Client: The target is the Tat proofreading chaperone DmsD from Enterobacterales: MGIFNADKLALVKYSGRILGSLFLNPPSSGGNREIISFIASHNWICDWPERNKHIDRYASHLTSSLEYQGETRDTAYTRLFMGPGKLTIPPWGSVWLDKDCVNFGHSTCELRNWMDVKGIAYPRKDAEPEDHLGLLLLLGSWLADQDDETGLSELMSIHLLPWAFHYLHSLTLYADHPFYSSLSALTNETLRLWQKENPVPVRSRKIYFSIREGR

The starting nanobody, numbered sequentially, is: QVQLQESGGGLVQAGSSLRLACAATGSTFGLLDMGWYRQAPGKQRGMVAIILFFGLLVYADSVKGRFTISRDNAKNTVYLQMNSLKPEDTATYYCHALKGNLSNMNAPDPDYWGQGTQVTVSS

Folding the sequences together gives this model.
């Protein structure tokens, strides 16, 4: 009984920490340099709490991408996550969930209220919006570490899973960089395992953002 | 290894402010969660405020709106600004750091504690 619950929370804690950090910060950041060194090691994926053949393949692609000789990982990060201008595949939930396809929409306010109730604050100065994919993965990791199954279920049902699969699918197809294509594919499959091990009713939402509109 | 050194405690009157500092050596702030816990006489050690390595802040209900945690990456130092101090804030305050484990999930994340600094708030 408790062993099965501990295993499912360990998946969220471990994978959310690694994947969330890689999305939230540039590859050259101190924490991400440490993670990338770990990813470069042979068999790093053996520490992944739950695996399938898709996880193994995407992890192998991610490690292999470290040898890519084209656009650097930091340049790709800037293009995919920072700008300048509008991003092709925006990493913020409100862009996908809210009618105007902009940051700080209604879904952002819902997330902020939920965080306030849980005693979580996020200083806005020099910070990403709270619904950034990387930050939500890291928050999931922290909730799992705290044994907060209710909080994790709420995060997954309301704030993360209604848009994350659409975002990650688009990023896999359109990142135009093997590191980020592999990272997004690995993350997408890992979130399916999160969902499998932590079944929640995912809130149904209309997706307003489309790559073909290019906004 | 991470080593933690607290400073800034003392004796103050109710309503006063204090600023605690915790300097970390031997690690970066990369995957390091840092925070403050406190232990009053006859009580168990409890969380006061945490700053997660990715910038989220978590506060105990009893200190919300009065205490602010912050981090200076250049100095590898975490601060706790304590305003509107009350006698019930009297405790030994401990700095805590948790280094996120990247390998074997069955091993506990390494954590580190400072020696503690006394805060006494007189009425």
């Amino acid at each position: 009984m408790g062993i099965f619950n501990a295993d499912k929370l360990a998946l969220v804690k471990y994978s959310g920490r690694i994947l969330g950090s890689l999305f939230l910060n540039p590859p050259s950041s101190g924490g991400n340099r440490e993670i990338i060194s770990f990813i470069a090691s042979h068999n790093w994926i053996c520490d992944w709490p739950e695996r399938n053949k898709h996880i193994d393949r995407y992890a192998s692609h991610l490690t292999s991408s470290l040898e890519y000789q084209g656009e650097t990982r930091d340049t790709a990060y800037t293009r995919l996550f920072m700008g300048p201008g509008k991003l092709t595949i925006p990493p913020w939930g409100s862009v996908w969930l809210d009618k105007d396809c902009v940051n700080f929409g209604h879904s952002t306010c819902e997330l902020r209220n939920w965080m306030d109730v849980k005693g979580i604050a996020y200083p806005r100065k020099d910070a990403e919006p709270e619904d950034h994919l990387g930050l939500l993965l890291l928050l999931g990791s922290w909730l799992a570490d705290q044994d907060d199954e209710t909080g994790l279920s709420e995060l997954m049902s309301i704030h993360l899973l209604p848009w994350a699969f659409h975002y990650l699918h688009s990023l896999t197809l359109y990142a135009d960089h093997p590191f980020y294509s592999s990272l997004s594919a690995l993350t997408n499959e890992t979130l399916r395992l999160w969902q499998k091990e932590n079944p929640v009713p995912v809130r149904s939402r209309k997706i307003y953002f489309s790559i073909r509109e290019g906004r | 290894q991470v080593q933690l050194q607290e400073s800034g405690g003392g004796l103050v009157q109710a309503g006063s402010s204090l600023r605690l500092a915790c300097a970390a050596t031997g690690s970066t702030f990369g995957l390091l969660d840092m925070g403050w816990y406190r232990q009053a006489p006859g009580k168990q050690r409890g969380m006061v405020a945490i700053i997660l390595f990715f910038g989220l802040l978590v506060y105990a209900d009893s200190v919300k709106g009065r205490f602010t945690i912050s981090r200076d990456n250049a100095k590898n130092t975490v601060y706790l600004q304590m305003n509107s101090l009350k006698p019930e804030d009297t405790a030994t305050y401990y700095c805590h750091a948790l280094k996120g484990n990247l390998s074997n999930m069955n091993a506990p994340d390494p954590d580190y504690w400072g020696q503690g600094t006394q805060v006494t708030v007189s009425s």

Consultant: All structures and outcomes here come from computation, not from experiment.

Client: The first design carries G30Y in CDR1 with L52F and Y59R in CDR2. Binder G30 grazes target G31, L52 rests on target W142, and Y59 pairs backbones with target G119. What does this do to the interaction?

Consultant: It is predicted to loosen it, so the start remains the incumbent. Binder Y30 meets target G30 and G31, the CDR2 contacts persist, and target R17 trades CDR3 partners for CDR1 and CDR2 ones. No single culprit stands out.

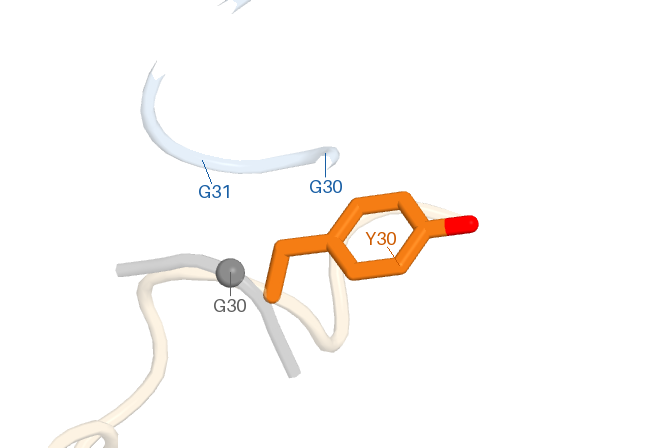
Binder edit G30Y beside target G30 and G31, with the old side chain gray, the new one orange and target residues blue. Only one of the repeated predictions is pictured each time, with dashes for its possible hydrogen bonds; a bond that most other predictions lack is treated as absent in the text.

Client: What happens to binding with L31T in CDR1 and N106R in CDR3? L31 brushes target G31, E34 and I35, while N106 has no lasting partner.

Consultant: Predicted binding improves, and both edits stay. Neither new residue makes a firm contact, but binder F54 reaches target L139 and binder K64 forms a salt bridge with target D116, so the benefit may be indirect.

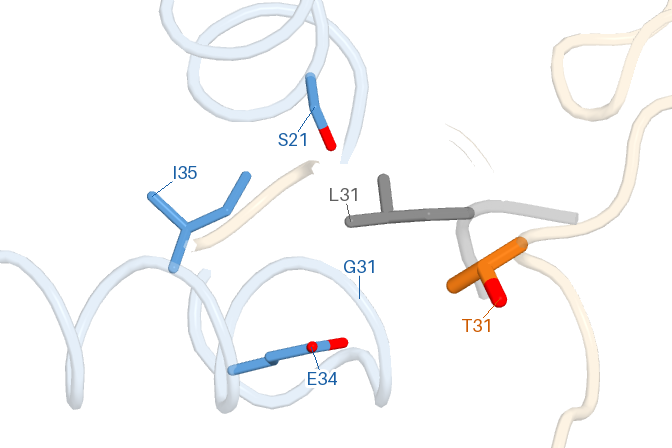
L31T beside target G31, E34 and I35.

Client: In CDR3, L98 skims target D145, S103 lies on target F38, and M105 on target Y14. Does the L98E, S103R, M105P design bind less or more avidly than the incumbent?

Consultant: More avidly, by prediction, so all three carry forward. R103 keeps target F38, while P105 spans target Y14, D47 and P49. Proline may steady the loop, offsetting E98's unfavorable closeness to the negative target D145.

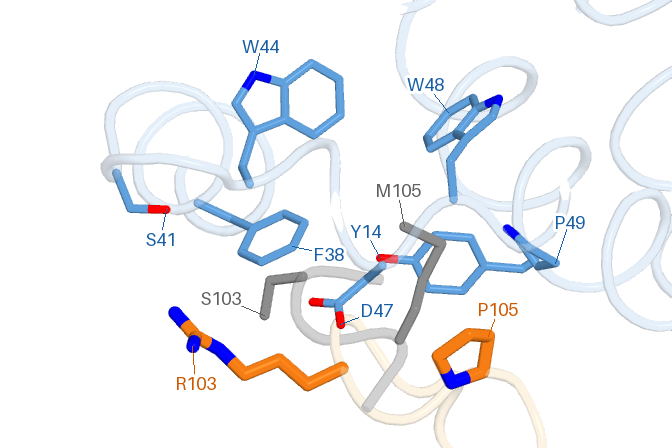
M105P and S103R beside target Y14, F38, D47 and P49.

Client: Should I expect L56I and L57T in CDR2 to boost binding? L56 nestles among target I120, Y122, L135 and L139; L57 contacts target A121 and P123.

Consultant: No, expect no change; the incumbent stays. I56 loses both target leucines, T57 keeps only its backbone hydrogen bond to target A121, and binder Y59 loses its backbone bond. The lost contacts seem dispensable.

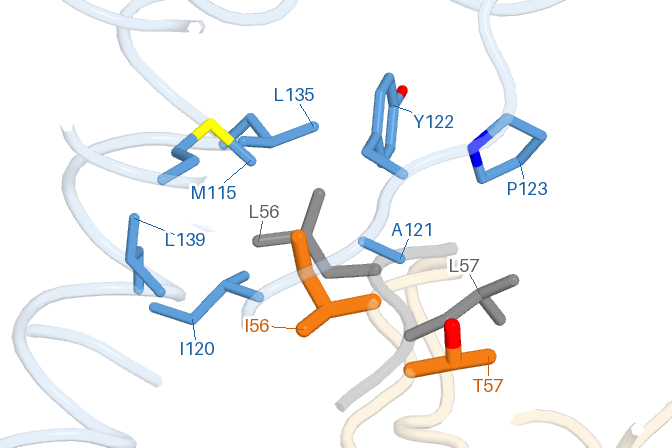
L56I and L57T beside target I120, A121, P123, L135 and L139.

Client: What do Y59K, G100E and P105Y do to the interaction? Y59 bonds to target G119, G100 in CDR3 grazes target R17, and P105 covers target Y14, D47 and P49.

Consultant: They loosen it greatly in the model and are dropped. E100 gains a salt bridge with target R17 and Y105 touches target A10, Y14 and P49, but K59 loses its bond. The new charge or the tyrosine's bulk may fit poorly.

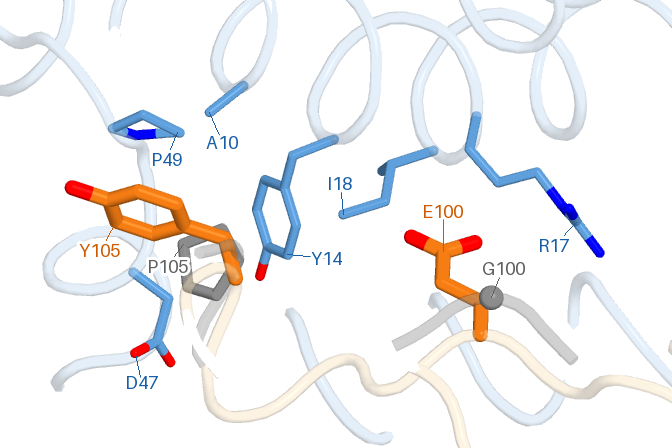
P105Y and G100E beside target A10, Y14, R17 and P49.

Client: How does binding fare with D33E, F53S and K99N, one in each CDR? D33 and K99 form salt bridges with target R17 and E34 respectively; F53 leans on target R17 and L138.

Consultant: Predicted binding stays level, leaving the incumbent in place. All those contacts disappear, but binder D109 pairs with target R17, perhaps compensating.

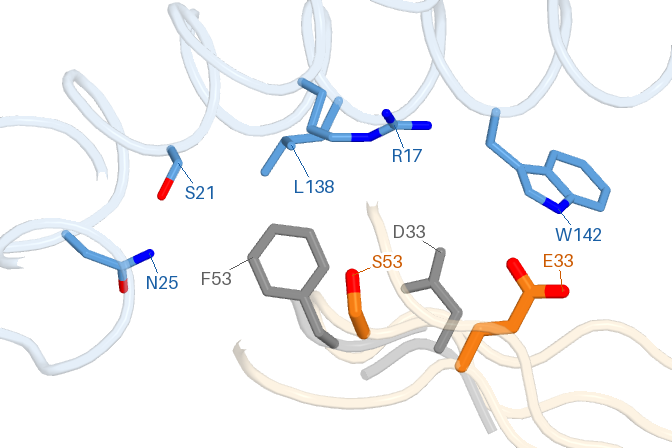
F53S and D33E beside target R17, L138 and W142.

Client: F54 touches target L138 and L139, L56 sits in the neighboring hydrophobic patch, and P105 lies against target Y14, D47 and P49. Is the F54S, L56F, P105M design less or more avid?

Consultant: Equally avid, as modelled, so it is not adopted. S54 loses target L139, while F56 adds target M115 and M105 adds target W48. Gains and losses may cancel.

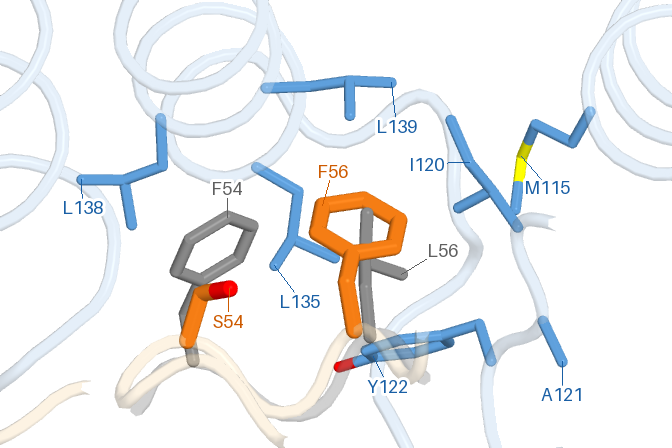
L56F and F54S beside target M115, L135, L138 and L139.

Client: Should G30E and F53N boost binding? Binder G30 has no stable contact now, and F53 rests on target R17 and L138.

Consultant: No, expect the same binding and the same incumbent. Neither new residue engages the target. Binder N101 and D109 take over target R17 from CDR1, suggesting that this arginine accepts alternative partners.

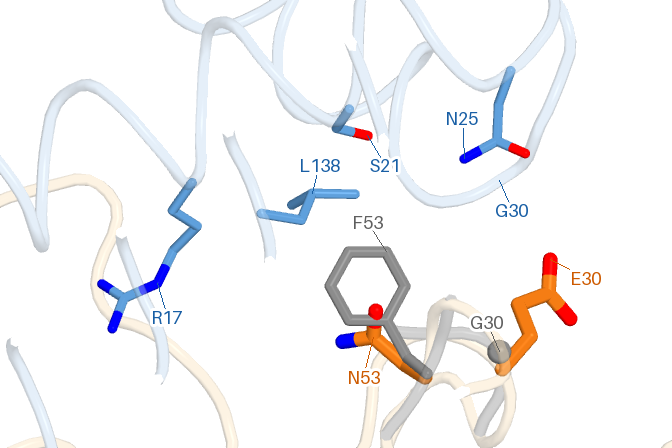
F53N and G30E beside target R17, G30 and L138.

Client: Tell me what G55N, L102I and D109K do. G55 in CDR2 brushes target Y122 and P123. In CDR3, L102 contacts target Y14, I18, E34 and F38, and D109 pairs with target K13.

Consultant: Nothing notable; the predicted interaction holds, as does the incumbent. N55 stays peripheral and I102 adds target I35. K109 pairs with target D145 but approaches the positive target R17, plausibly an even trade.

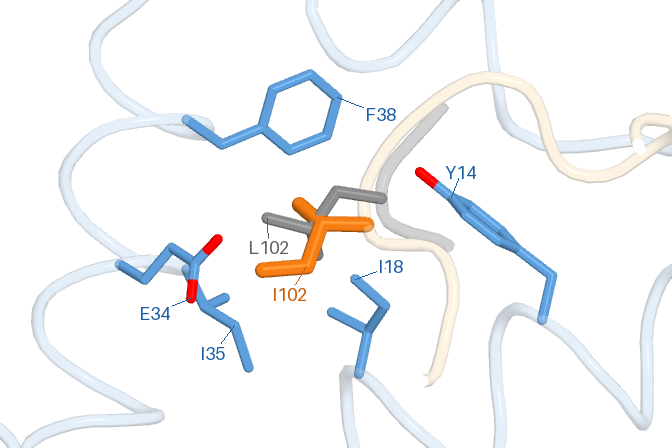
L102I beside target Y14, I18, I35 and F38.

Client: What happens with F54Y, L102F and R103E? F54 lies against target L138 and L139, while L102 and R103 share target F38.

Consultant: Computed binding deteriorates sharply, and the edits are discarded. Y54 gains a hydrogen bond to the backbone of target L138 and F102 stays well packed. E103, however, leaves target F38 and sits near target D47, so charge repulsion is a suspect.

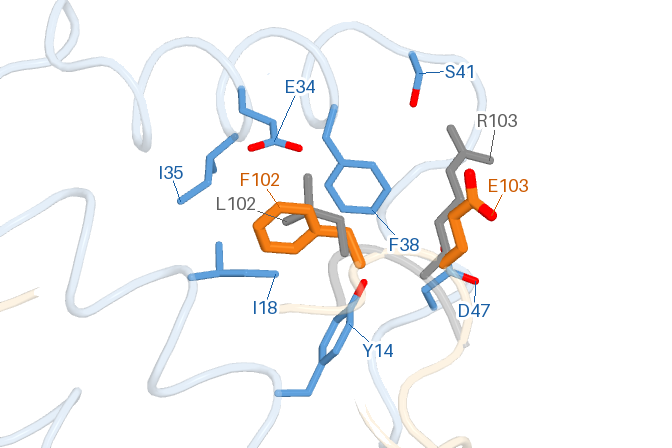
L102F and R103E beside target I18, F38 and D47.

Client: F53 contacts target R17 and L138, and V58 in CDR2 contacts target W142. R106 now has a salt bridge to target D7 and a hydrogen bond to the backbone of target P49. Does F53L, V58T, R106I bind less or more avidly?

Consultant: Far less avidly, by prediction, so the incumbent stands. L53 and I106 disengage, and T58 only grazes the target. Since other designs tolerate losing F53, the likelier causes are a polar residue beside target W142 or a hydrophobic one at binder position 106.

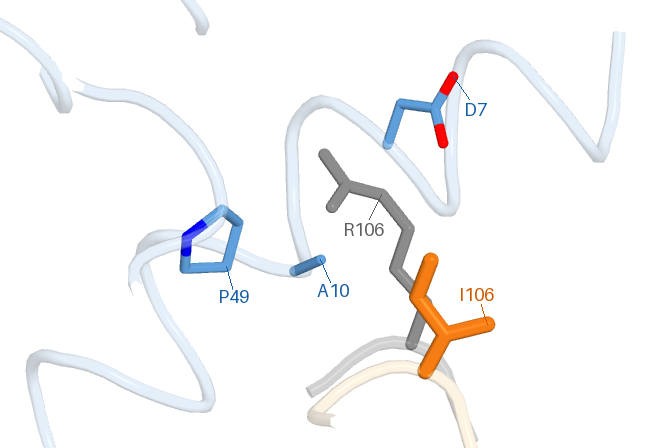
R106I beside target D7, A10 and P49.

Client: Should I expect a boost from D33S, L57I and R106N? D33 pairs with target R17, L57 meets target A121 and P123, and R106 holds target D7 and P49.

Consultant: No, expect no change, and nothing carries forward. I57 preserves the leucine's contacts, while S33 and N106 give up their salt bridges. Apparently neither bridge is essential.

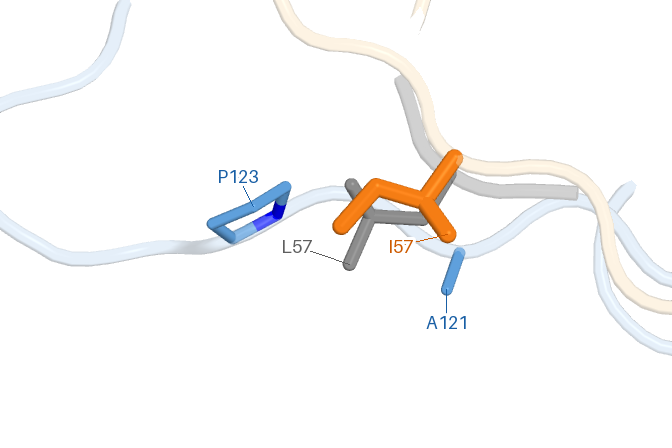
L57I beside target A121 and P123.

Client: What do L52I and R106Y do to the interaction? L52 sits on target W142, and R106 engages target D7 and P49.

Consultant: They loosen it severely in the prediction and are rejected. I52 retains target W142, Y106 shifts to target A10, and binder L56 slips off target L135 and L139. With asparagine tolerated at 106, the trouble may be a bulky, less polar group there, or isoleucine's branching at 52.

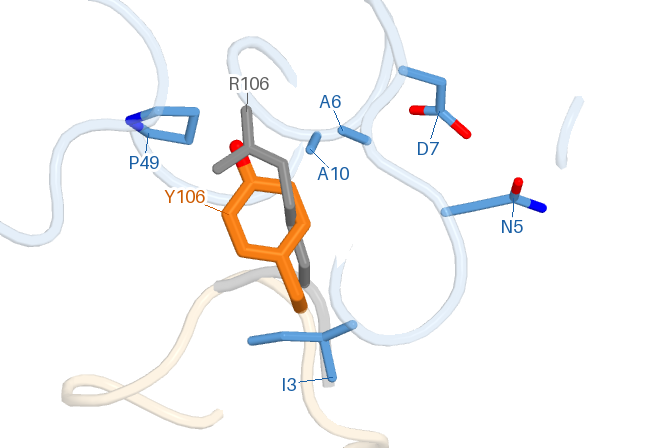
R106Y beside target D7, A10 and P49.

Client: What happens to binding with L57T, R103D and P105M? L57 rests on target A121 and P123, R103 on target F38, and P105 on target Y14, D47 and P49.

Consultant: Modelled binding falls steeply, so the incumbent remains. T57 keeps just its backbone bond, M105 keeps just target Y14, and D103 skims target F38 and D47. L57T and P105M each appear in neutral designs, which again points toward an acid at 103.

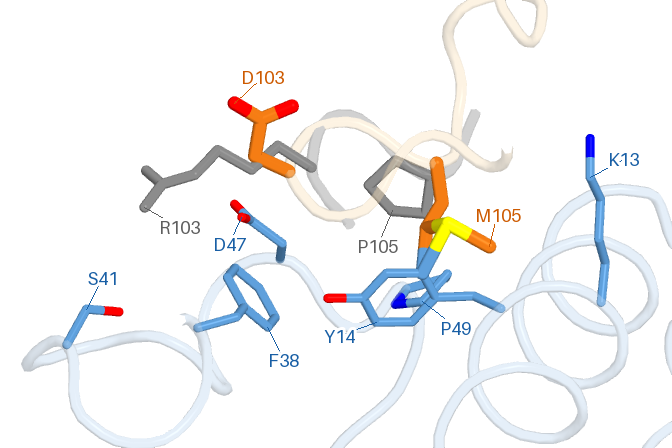
P105M and R103D beside target Y14, F38 and D47.

Client: D33 and D109 form salt bridges with target R17 and K13 respectively. Is the D33L, D109T design less or more avid than the incumbent?

Consultant: Much less avid, as computed, and it is set aside. L33 merely brushes target W142, while T109 hydrogen-bonds to target K13. Other designs lose either bridge harmlessly, so losing both may matter, though the contacts do not settle it.

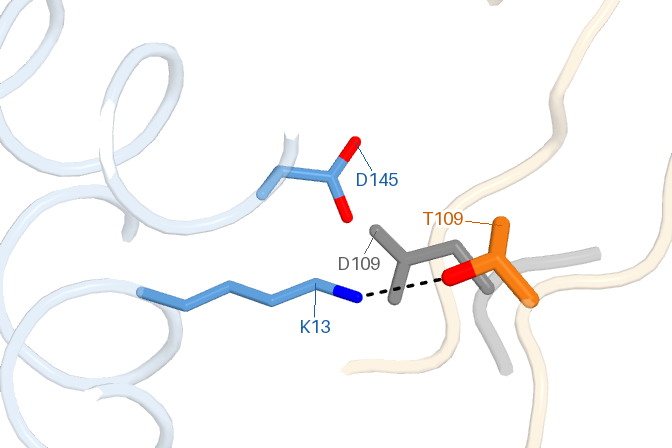
D109T beside target K13 and D145.

Client: Should L52S, L56I and G100F boost binding? L52 touches target W142, L56 lies among target I120, Y122, L135 and L139, and G100 hardly reaches target R17.

Consultant: Yes, a boost is predicted, and this becomes the incumbent. S52 lets go, I56 contacts target I120 and W142, and F100 settles against target Y14, R17 and I18. The ring plausibly fills space that glycine leaves empty, although its contribution is not isolated.

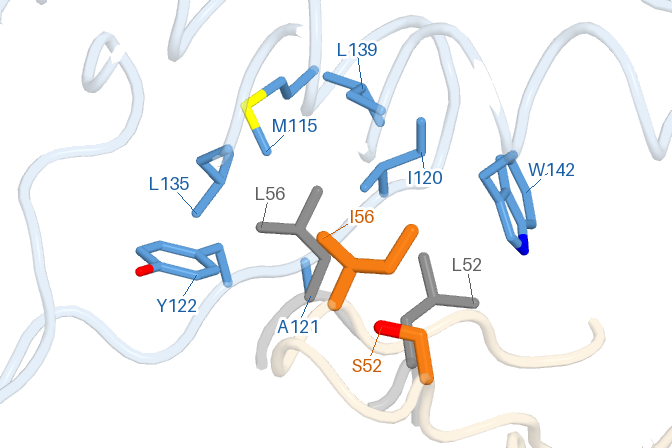
L56I and L52S beside target I120, Y122 and W142.

Client: What do F53S and F100D do to the interaction? F53 leans on target R17 and L138, and F100 on target Y14, R17 and I18.

Consultant: They are predicted to loosen it greatly, so neither stays. S53 detaches, and D100 forms a salt bridge with target R17 but abandons target Y14 and I18. F53S also occurs in a neutral design, making F100D the likelier cause.

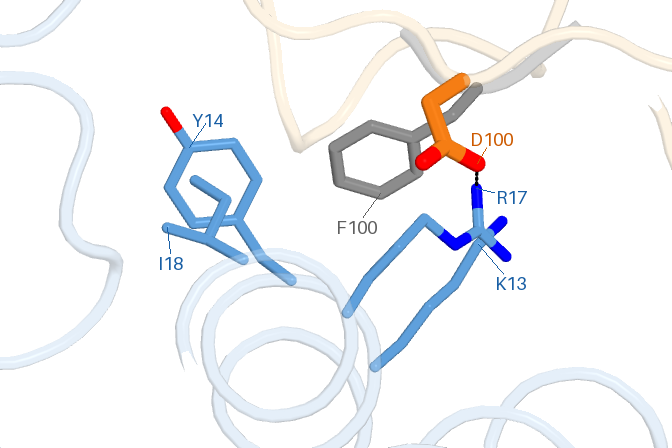
F100D beside target Y14, R17 and I18.

Client: Which design is best overall?

Consultant: The one carrying L31T, L52S, L56I, L98E, G100F, S103R, M105P and N106R, predicted to bind far better than the start: QVQLQESGGGLVQAGSSLRLACAATGSTFGTLDMGWYRQAPGKQRGMVAIISFFGILVYADSVKGRFTISRDNAKNTVYLQMNSLKPEDTATYYCHAEKFNLRNPRAPDPDYWGQGTQVTVSS

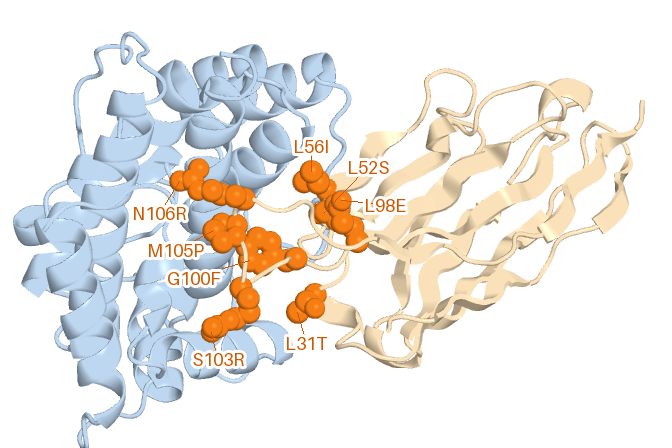
The final complex, with the target pale blue, the binder pale orange and side chains that differ from the start as orange spheres.

Client: What does this target want from a binder?

Consultant: The predictions favor two largely hydrophobic contact areas, though grouped edits leave individual roles inferred. In CDR3, they favor an aromatic ring at 100 against target Y14, R17 and I18, leucine or isoleucine at 102, and arginine at 103 on target F38. Proline or methionine suits 105, and a polar residue such as arginine or asparagine suits 106.

In CDR2, they favor backbone pairing between binder position 57 and target A121, with nonpolar side chains at 56 and 58 near target I120 and W142. Binder F53 and F54 cover target L138 but appear replaceable.

The predictions argue against acids at 100 or 103, bulky hydrophobic residues at 106, and removing the acids at 33 and 109 together. At 100, even a salt bridge to target R17 seems a poor substitute for packing.